# Nanobody variants against a helical face of a lipoprotein

The surface this nanobody covers on its target, a lipoprotein, is mostly helical and has two chemical characters. Phenylalanine, methionine, leucine and alanine form a hydrophobic patch, and beside it lies an acidic stretch rich in glutamate.

Target sequence: MKGKILLLLLLMAGCVNATPPSKLNTCAAWMETYQQFHPDDKDTSILLSDFEGELKRLDLFSVDQIENALDLPMMLTAADNSPQTKKDLMYCRGIAQDFVGVSK

Starting nanobody: EVQLVESGGGLVQPGGSLTLSCAASGSISVIFKMAWYRQAPGKKRELVAEIAVNGDTNYMDSVKGRFTISRDNAKNSVYLQMNSLRAEDTAVYYCAARRVVRSRGGYDHWGQGTLVTVSS

In silico complex, binder last:
Amino acid sequence: MKGKILLLLLLMAGCVNATPPSKLNTCAAWMETYQQFHPDDKDTSILLSDFEGELKRLDLFSVDQIENALDLPMMLTAADNSPQTKKDLMYCRGIAQDFVGVSK
Amino acid sequence: EVQLVESGGGLVQPGGSLTLSCAASGSISVIFKMAWYRQAPGKKRELVAEIAVNGDTNYMDSVKGRFTISRDNAKNSVYLQMNSLRAEDTAVYYCAARRVVRSRGGYDHWGQGTLVTVSS
């Protein structure tokens, strides 16, 4: 009983450290929207490729799931140039650090 | 599934005004862009005006200053205020919606159209 619980907790701890698919989809959708309104920001096109690449690596890439991931407030911040826009960008950049460079 | 319903078409005299309305219904995610297209008999369907989720607009040259597009994001609705109407504005007007941000320039949902006739 104790060994099974410890093994499950170790497996669940590994799963808890993985980026949830919902965050990958939300950040991909956010980056796509951001690029439409900020075409000169080349760093975010790299970030979008990073999120899409991780979704594809996990066999979870779905255009419908990405396009359904954003609510209205987040889509508006992606289309804007506000302090909240910067906070959302920093959040998704932080999420990308969890998996960029780990694959190698 | 998104469904688009147009209203507000009709017969109007030259120089007159009309407001077209279009409401999106069904299981709805946020809609990235909405637009009005028109098609006169024997002509290609053409973009009249479009509006993005943030309020950014684009108009065909012949309607600039006469037509105003607007949207209500909470209702997923788009409107076309048409002023100073001319005979060449006679067409079936179609509402279009683009849910998918990835598809550049394309619209994936279309209404059935509302007829606008400008005649003396």
């Amino acid at each position: 009983m104790k060994g099974k619980i410890l093994l499950l907790l170790l497996l669940m701890a590994g799963c808890v450290n993985a980026t949830p698919p919902s965050k990958l989809n939300t950040c991909a959708a956010w980056m796509e929207t951001y690029q439409q309104f900020h075409p000169d920001d080349k760093d975010t096109s790299i970030l979008l490729s990073d999120f899409e690449g991780e979704l594809k690596r996990l066999d979870l890439f779905s255009v419908d799931q990405i396009e359904n991931a954003l609510d209205l407030p987040m889509m508006l911040t992606a289309a804007d140039n506000s302090p909240q826009t910067k906070k959302d960008l920093m959040y998704c950049r932080g999420i990308a650090q969890d998996f960029v460079g780990v694959s190698k | 599934e998104v469904q688009l319903v147009e209203s507000g078409g009709g017969l109007v005299q030259p120089g007159g005004s009309l407001t077209l309305s279009c409401a999106a219904s069904g299981s709805i995610s946020v809609i990235f862009k909405m637009a009005w297209y028109r098609q006169a008999p024997g002509k290609k369907r053409e973009l009249v005006a479009e509006i993005a989720v943030n309020g950014d607009t684009n108009y065909m040259d012949s309607v600039k200053g006469r037509f105003t597009i607007s949207r209500d994001n909470a209702k997923n609705s788009v409107y076309l205020q048409m002023n100073s109407l001319r005979a060449e504005d006679t067409a079936v007007y179609y509402c279009a919606a683009r849910r998918v941000v990835r598809s550049r320039g394309g619209y994936d949902h279309w209404g059935q159209g509302t007829l606008v006739t400008v005649s003396s």

Residues are numbered sequentially along each chain, with no antibody numbering scheme. At the start, CDR1 and CDR2 cover the patch around target F37, L72, M75 and A79, while CDR3 reaches target E32, E52, D64 and E67. All structures and binding outcomes here are computer predictions, with nothing measured. Each round modifies the best design so far, called the reference, and is compared with it.

## Round 1: F32L + A52E

Binder F32 in CDR1 rests against target Q36 and F37, and binder A52 in CDR2 meets the same F37. Judged against the reference, F32L + A52E confers essentially no change in predicted binding and is not kept.

The leucine touches target F37 and M75, and the glutamate still reaches F37. In CDR3, the salt bridge to target E32 passes from binder R102 to R104. The contacts seem to be traded without net gain.

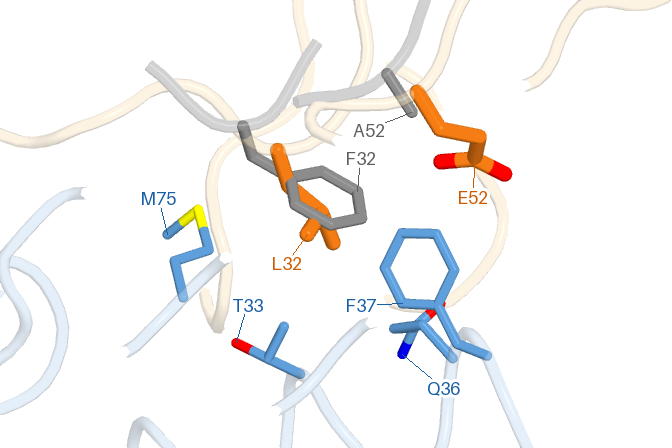
F32L + A52E beside target T33, Q36, F37 and M75, with old side chains gray, new ones orange and target residues blue. Each close-up shows one of several predicted models, with close polar atoms joined by dashes; only those that persist from model to model count as bonds in the text.

## Round 2: N54S + R99L

Binder N54 in CDR2 lies against target F37 and A79, while R99 in CDR3 forms a salt bridge with target D64 and a hydrogen bond to N68. The pair makes a worse predicted binder.

No reliable pose emerges. Leucine cannot pair with a carboxylate and serine offers less surface than asparagine, so either change could be responsible.

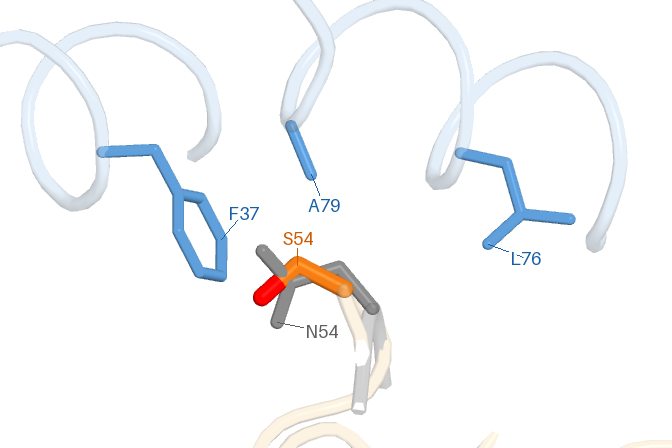
N54S with target F37, L76 and A79.

## Round 3: N54F + V100R

Binder N54, next to target F37 and A79, now becomes aromatic, and V100, a CDR3 residue touching target E67, becomes charged. In predicted binding, this is a step backward from the reference.

The nanobody's placement is too uncertain to read contacts from. Both replacements are larger, so crowding is plausible at either site.

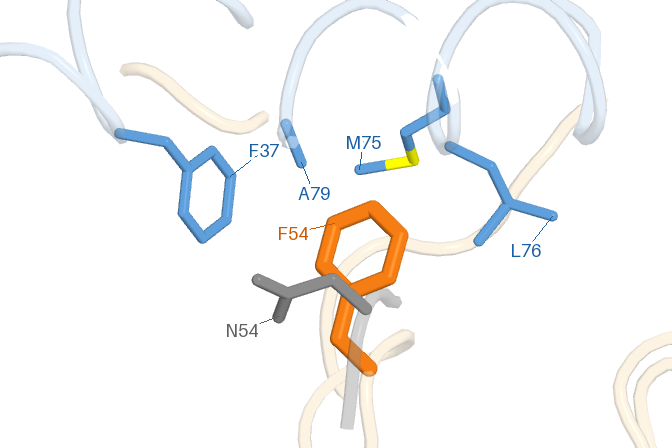
N54F with target F37, M75, L76 and A79.

## Round 4: D56R + R102P

Binder D56 in CDR2 only grazes target F37. R102 in CDR3 lies against target E32 and V63 and forms salt bridges with E32 and E52. D56R + R102P leaves modelled binding about the same, and the reference stays.

The new arginine settles against target F37, while the proline merely brushes target E32. Binder V100 and V101 pick up other contacts. Either these gains offset the lost salt bridges, or those bridges contribute little.

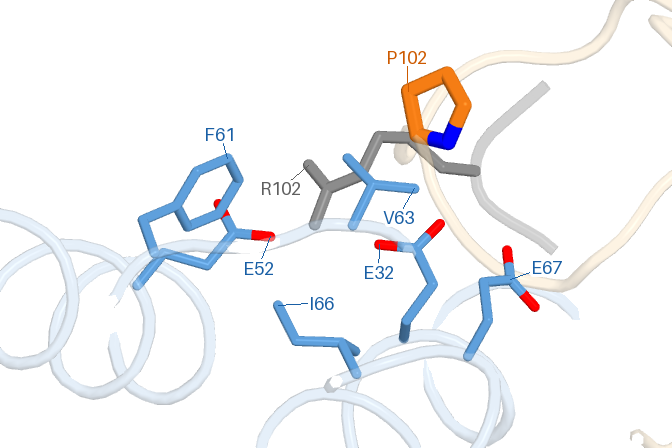
R102P with target E32, E52, F61, V63, I66 and E67.

## Round 5: V30R + R102G

Binder V30 in CDR1 sits against target D71, L72 and M75, and binder R102 again starts out paired with target E32 and E52. The variant's predicted hold is neither firmer nor looser, so it is set aside.

The pose shifts, with the new arginine lying on target E67 and the glycine scarcely reaching the target. Binder R98 gains a hydrogen bond to target Q36 as binder R99 loses its bond to target N68. The rearrangement may compensate for what is removed.

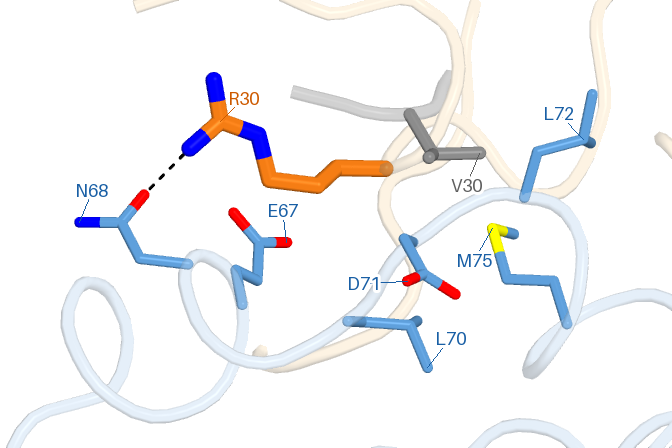
V30R with target E67, N68, L70, D71, L72 and M75.

## Round 6: S29G + A52Y

Binder S29 in CDR1 has only a glancing contact with target N68, and binder A52 touches target F37. Together the changes confer improved predicted binding, and this variant becomes the reference.

The glycine makes no lasting contact, the tyrosine lies against target F37, and binder R102 gains a salt bridge to target E67. An aromatic ring probably covers a phenylalanine better than a methyl group does, though glycine could also help by relaxing CDR1.

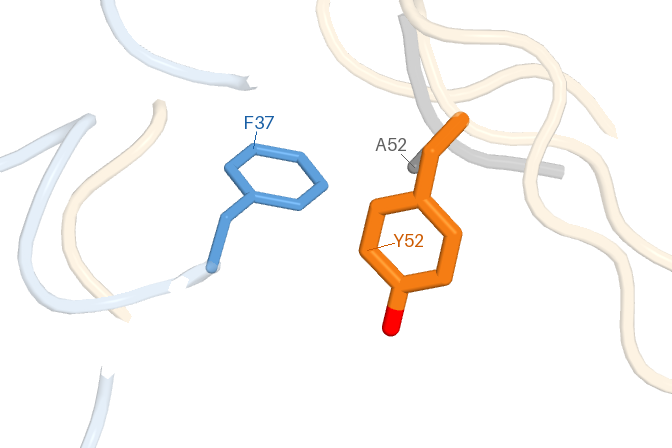
A52Y with target F37.

## Round 7: V30I

This change adds a methyl group to binder V30, which contacts target D71, L72 and M75. The prediction is no real change in binding, so valine stays.

Isoleucine touches the same residues, suggesting that the site has room for the extra carbon but gains little from it.

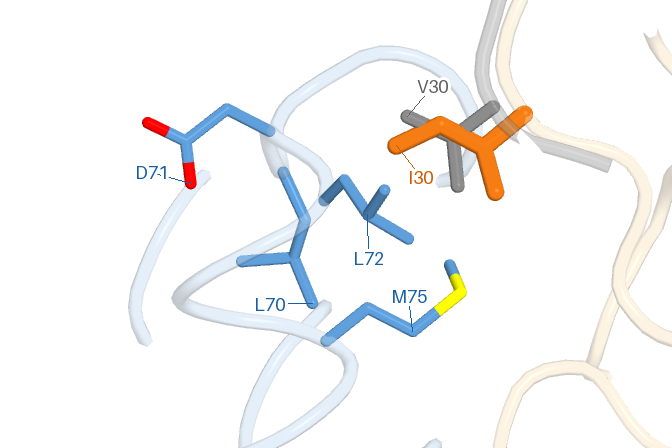
V30I with target L70, D71, L72 and M75.

## Round 8: V53G + V100D

Binder V53 in CDR2 leans on target M75, and binder V100 on target E67. In computed binding, the pair is a large step backward.

There is no dependable pose to inspect. Glycine removes a hydrophobic side chain from the patch, and aspartate brings negative charge toward an acidic surface. Either or both could explain the loss.

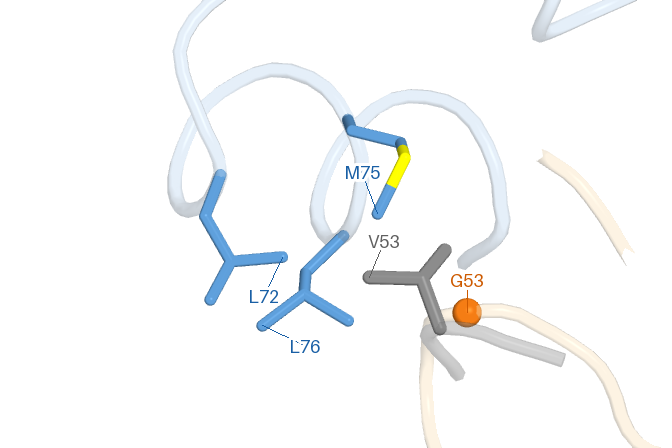
V53G with target L72, M75 and L76.

## Round 9: F32H + V53I

Binder F32 contacts target Q36 and F37, and binder V53 contacts target M75. F32H + V53I greatly weakens predicted binding.

Although the changes look modest, the complex has no well-defined arrangement. Histidine may be too polar for the patch, or isoleucine too long for the space valine fills.

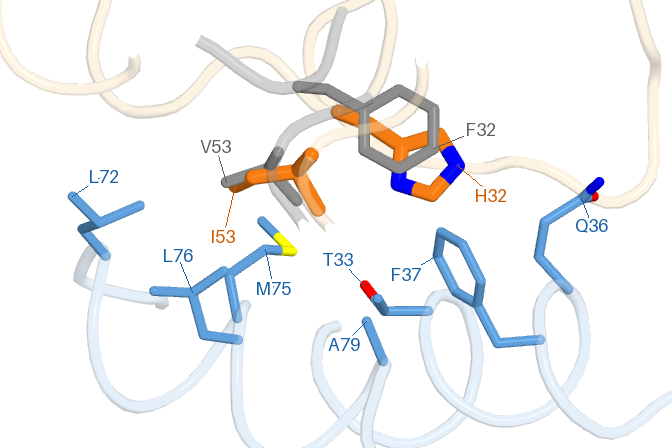
F32H + V53I with target T33, Q36, F37, L72, M75, L76 and A79.

## Round 10: V53Y

Here binder V53, the neighbour of target M75, changes alone. Against the reference, the variant's modelled hold is far looser.

Again the pose is unresolved, but this time the loss belongs to a single position. Tyrosine is probably too bulky. Together with the paired glycine and isoleucine variants, this suggests a site closely fitted to valine.

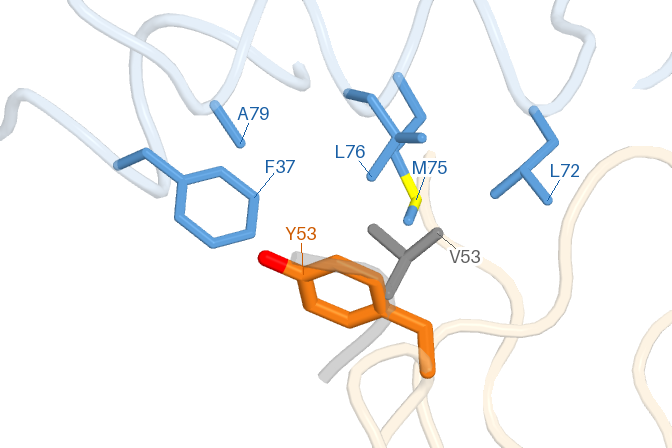
V53Y with target F37, L72, M75, L76 and A79.

## Round 11: V30R + F32K

Both CDR1 positions become positively charged: V30, which meets target D71, L72 and M75, and F32, which meets target Q36 and F37. The combination confers sharply diminished predicted binding.

No trustworthy pose is available, but burying charge against the hydrophobic patch is likely to be costly. V30R is tolerated in round 5, which casts suspicion on the lysine, although the background and accompanying change differ there.

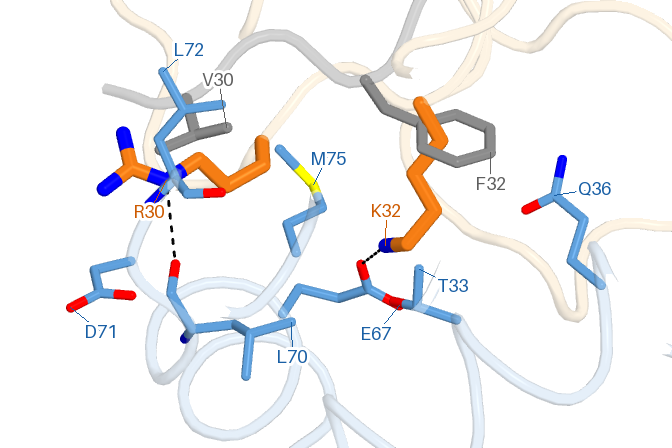
V30R + F32K with target T33, Q36, E67, L70, D71, L72 and M75.

## Round 12: V101Y

In the current reference, binder V101 in CDR3 touches target E32 and T33 and makes a backbone hydrogen bond to E67. V101Y gives a better predicted binder and is carried forward.

The tyrosine keeps that backbone bond, lies against target E32, E52, F61, V63, I66 and E67, and hydrogen-bonds to E52. It probably suits this mixed site because its ring covers nonpolar surface while its hydroxyl reaches a carboxylate.

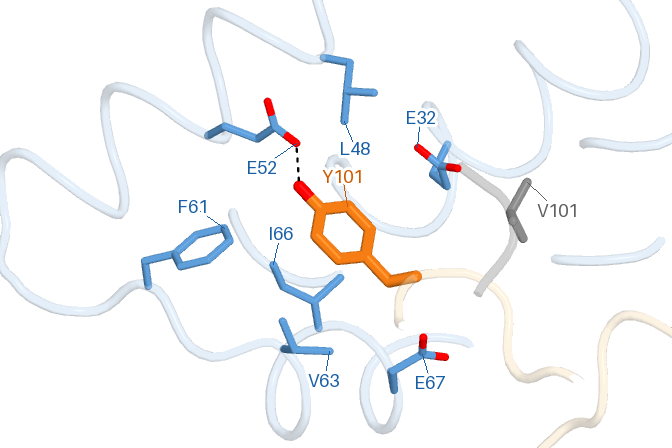
V101Y, with the old binder laid onto the new pose, beside target E32, L48, E52, F61, V63, I66 and E67.

## Round 13: R98A + R102G

Binder R98 now has a salt bridge to target E32 and a hydrogen bond to Q36. Binder R102 touches target V63 and E67, pairs with D64 and makes a backbone hydrogen bond to E67. In predicted binding, R98A + R102G is a large improvement, and it becomes the reference.

The alanine has no persistent contact, and the glycine keeps only the backbone bond. Target Q36 now hydrogen-bonds to binder S103 and the backbone of V100. The contacts alone hardly explain so large a gain, but shedding long, like-charged side chains may let CDR3 seat better. Neither change can be credited separately.

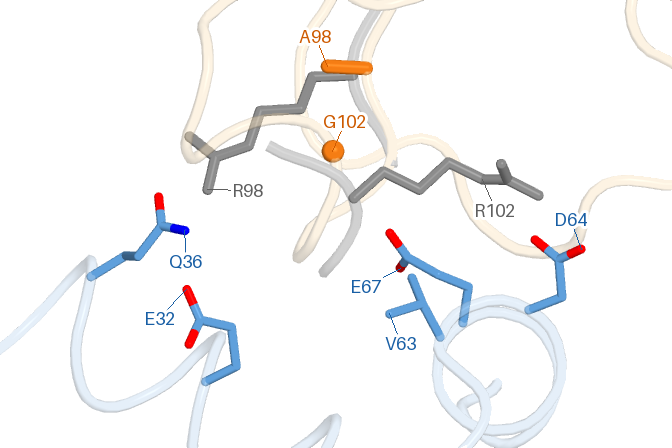
R98A + R102G with target E32, Q36, V63, D64 and E67.

## Round 14: G29F + Y52K

Binder G29 has no stable partner on the target, while binder Y52 rests on target F37. G29F + Y52K is expected to weaken binding and is dropped.

The phenylalanine only skims target E67 and N68, and the lysine still contacts target F37. Lysine may be a poorer partner for that ring, or CDR1 may need glycine's flexibility. As in round 6, the positions change together.

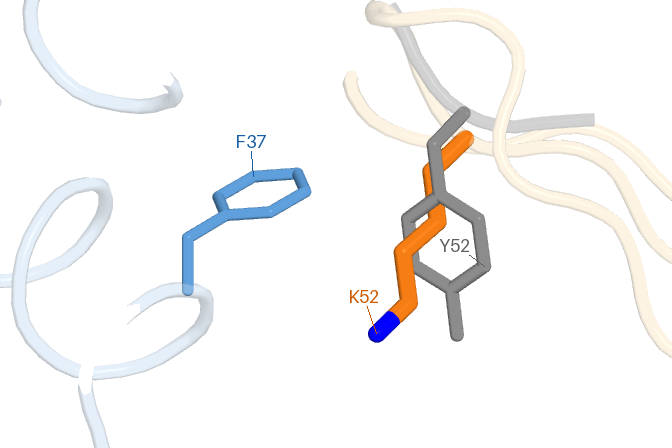
Y52K with target F37.

## Round 15: R99K

Binder R99 forms a salt bridge with target D64 and lies along E67. With lysine there, the computed hold is neither firmer nor looser, and arginine is retained.

The lysine keeps the contact with target E67 but exchanges the salt bridge for a hydrogen bond to target N68, which binder I28 and G29 also now contact. Binder V100 loses its backbone bond to target E67. Gains and losses appear to balance.

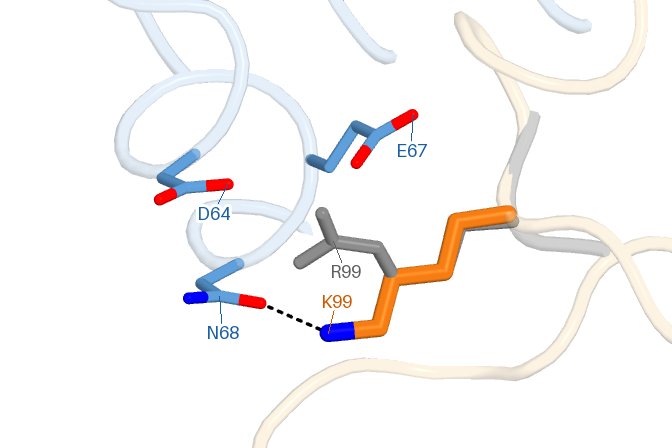
R99K with target D64, E67 and N68.

## Round 16: R104N

Binder R104 in CDR3 lies against target E32 and forms salt bridges with E32 and E52. Judged against the reference, R104N confers greatly diminished predicted binding.

The asparagine only brushes target Q36. The salt bridges vanish, along with hydrogen bonds from binder V100 and S103 to target Q36 and from binder G102 to target E67. The arginine therefore seems to anchor the loop as well as complement the target's charge.

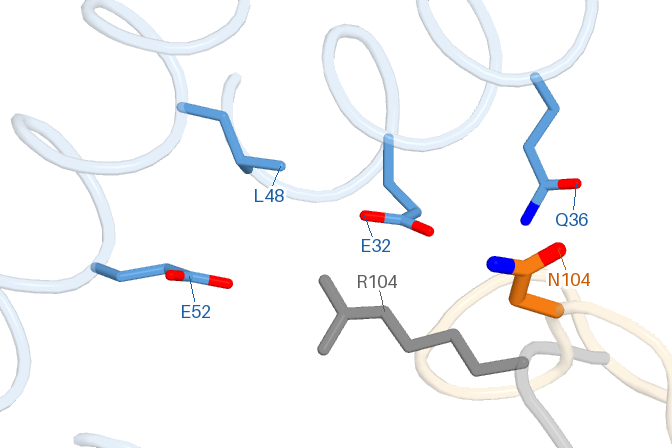
R104N with target E32, Q36, L48 and E52.

## The best design and what the target favors

The best design is the round 13 variant, S29G + A52Y + R98A + V101Y + R102G. It is predicted to bind far better than the start, and its interface is modelled with confidence.

Final nanobody: EVQLVESGGGLVQPGGSLTLSCAASGSIGVIFKMAWYRQAPGKKRELVAEIYVNGDTNYMDSVKGRFTISRDNAKNSVYLQMNSLRAEDTAVYYCAAARVYGSRGGYDHWGQGTLVTVSS

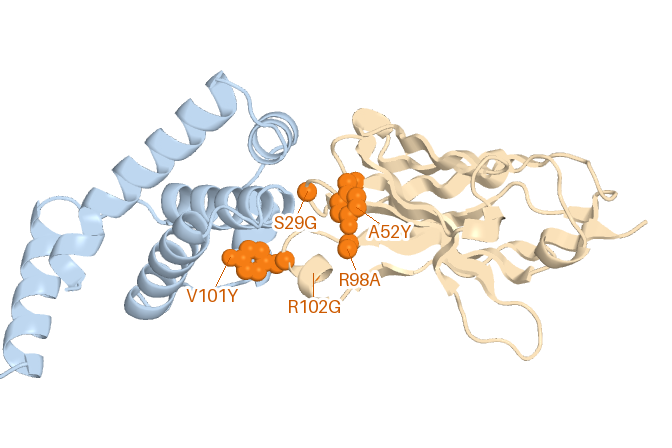
The whole final complex, with the target pale blue, the binder pale orange and side chains that differ from the start as orange spheres.

On the hydrophobic patch, the predictions favor close-fitting, uncharged side chains. Binder position 30 takes valine or isoleucine against target L72 and M75, binder F32, Y52 and N54 gather around target F37, and framework N73 touches target L72. Binder V53, on target M75, looks especially demanding. Tyrosine there is best avoided, and paired changes argue for caution with other sizes at 53, histidine or lysine at 32, and charge at 100.

On the acidic side, the predictions favor tyrosine at binder 101 and arginine at 104, both reaching target E32 and E52, with arginine or lysine at 99. Positive charge appears to help only where it is well placed. Small residues at binder 98 and 102, taken together, are preferred to arginines, in a CDR3 whose backbone hydrogen-bonds to target Q36 and E67.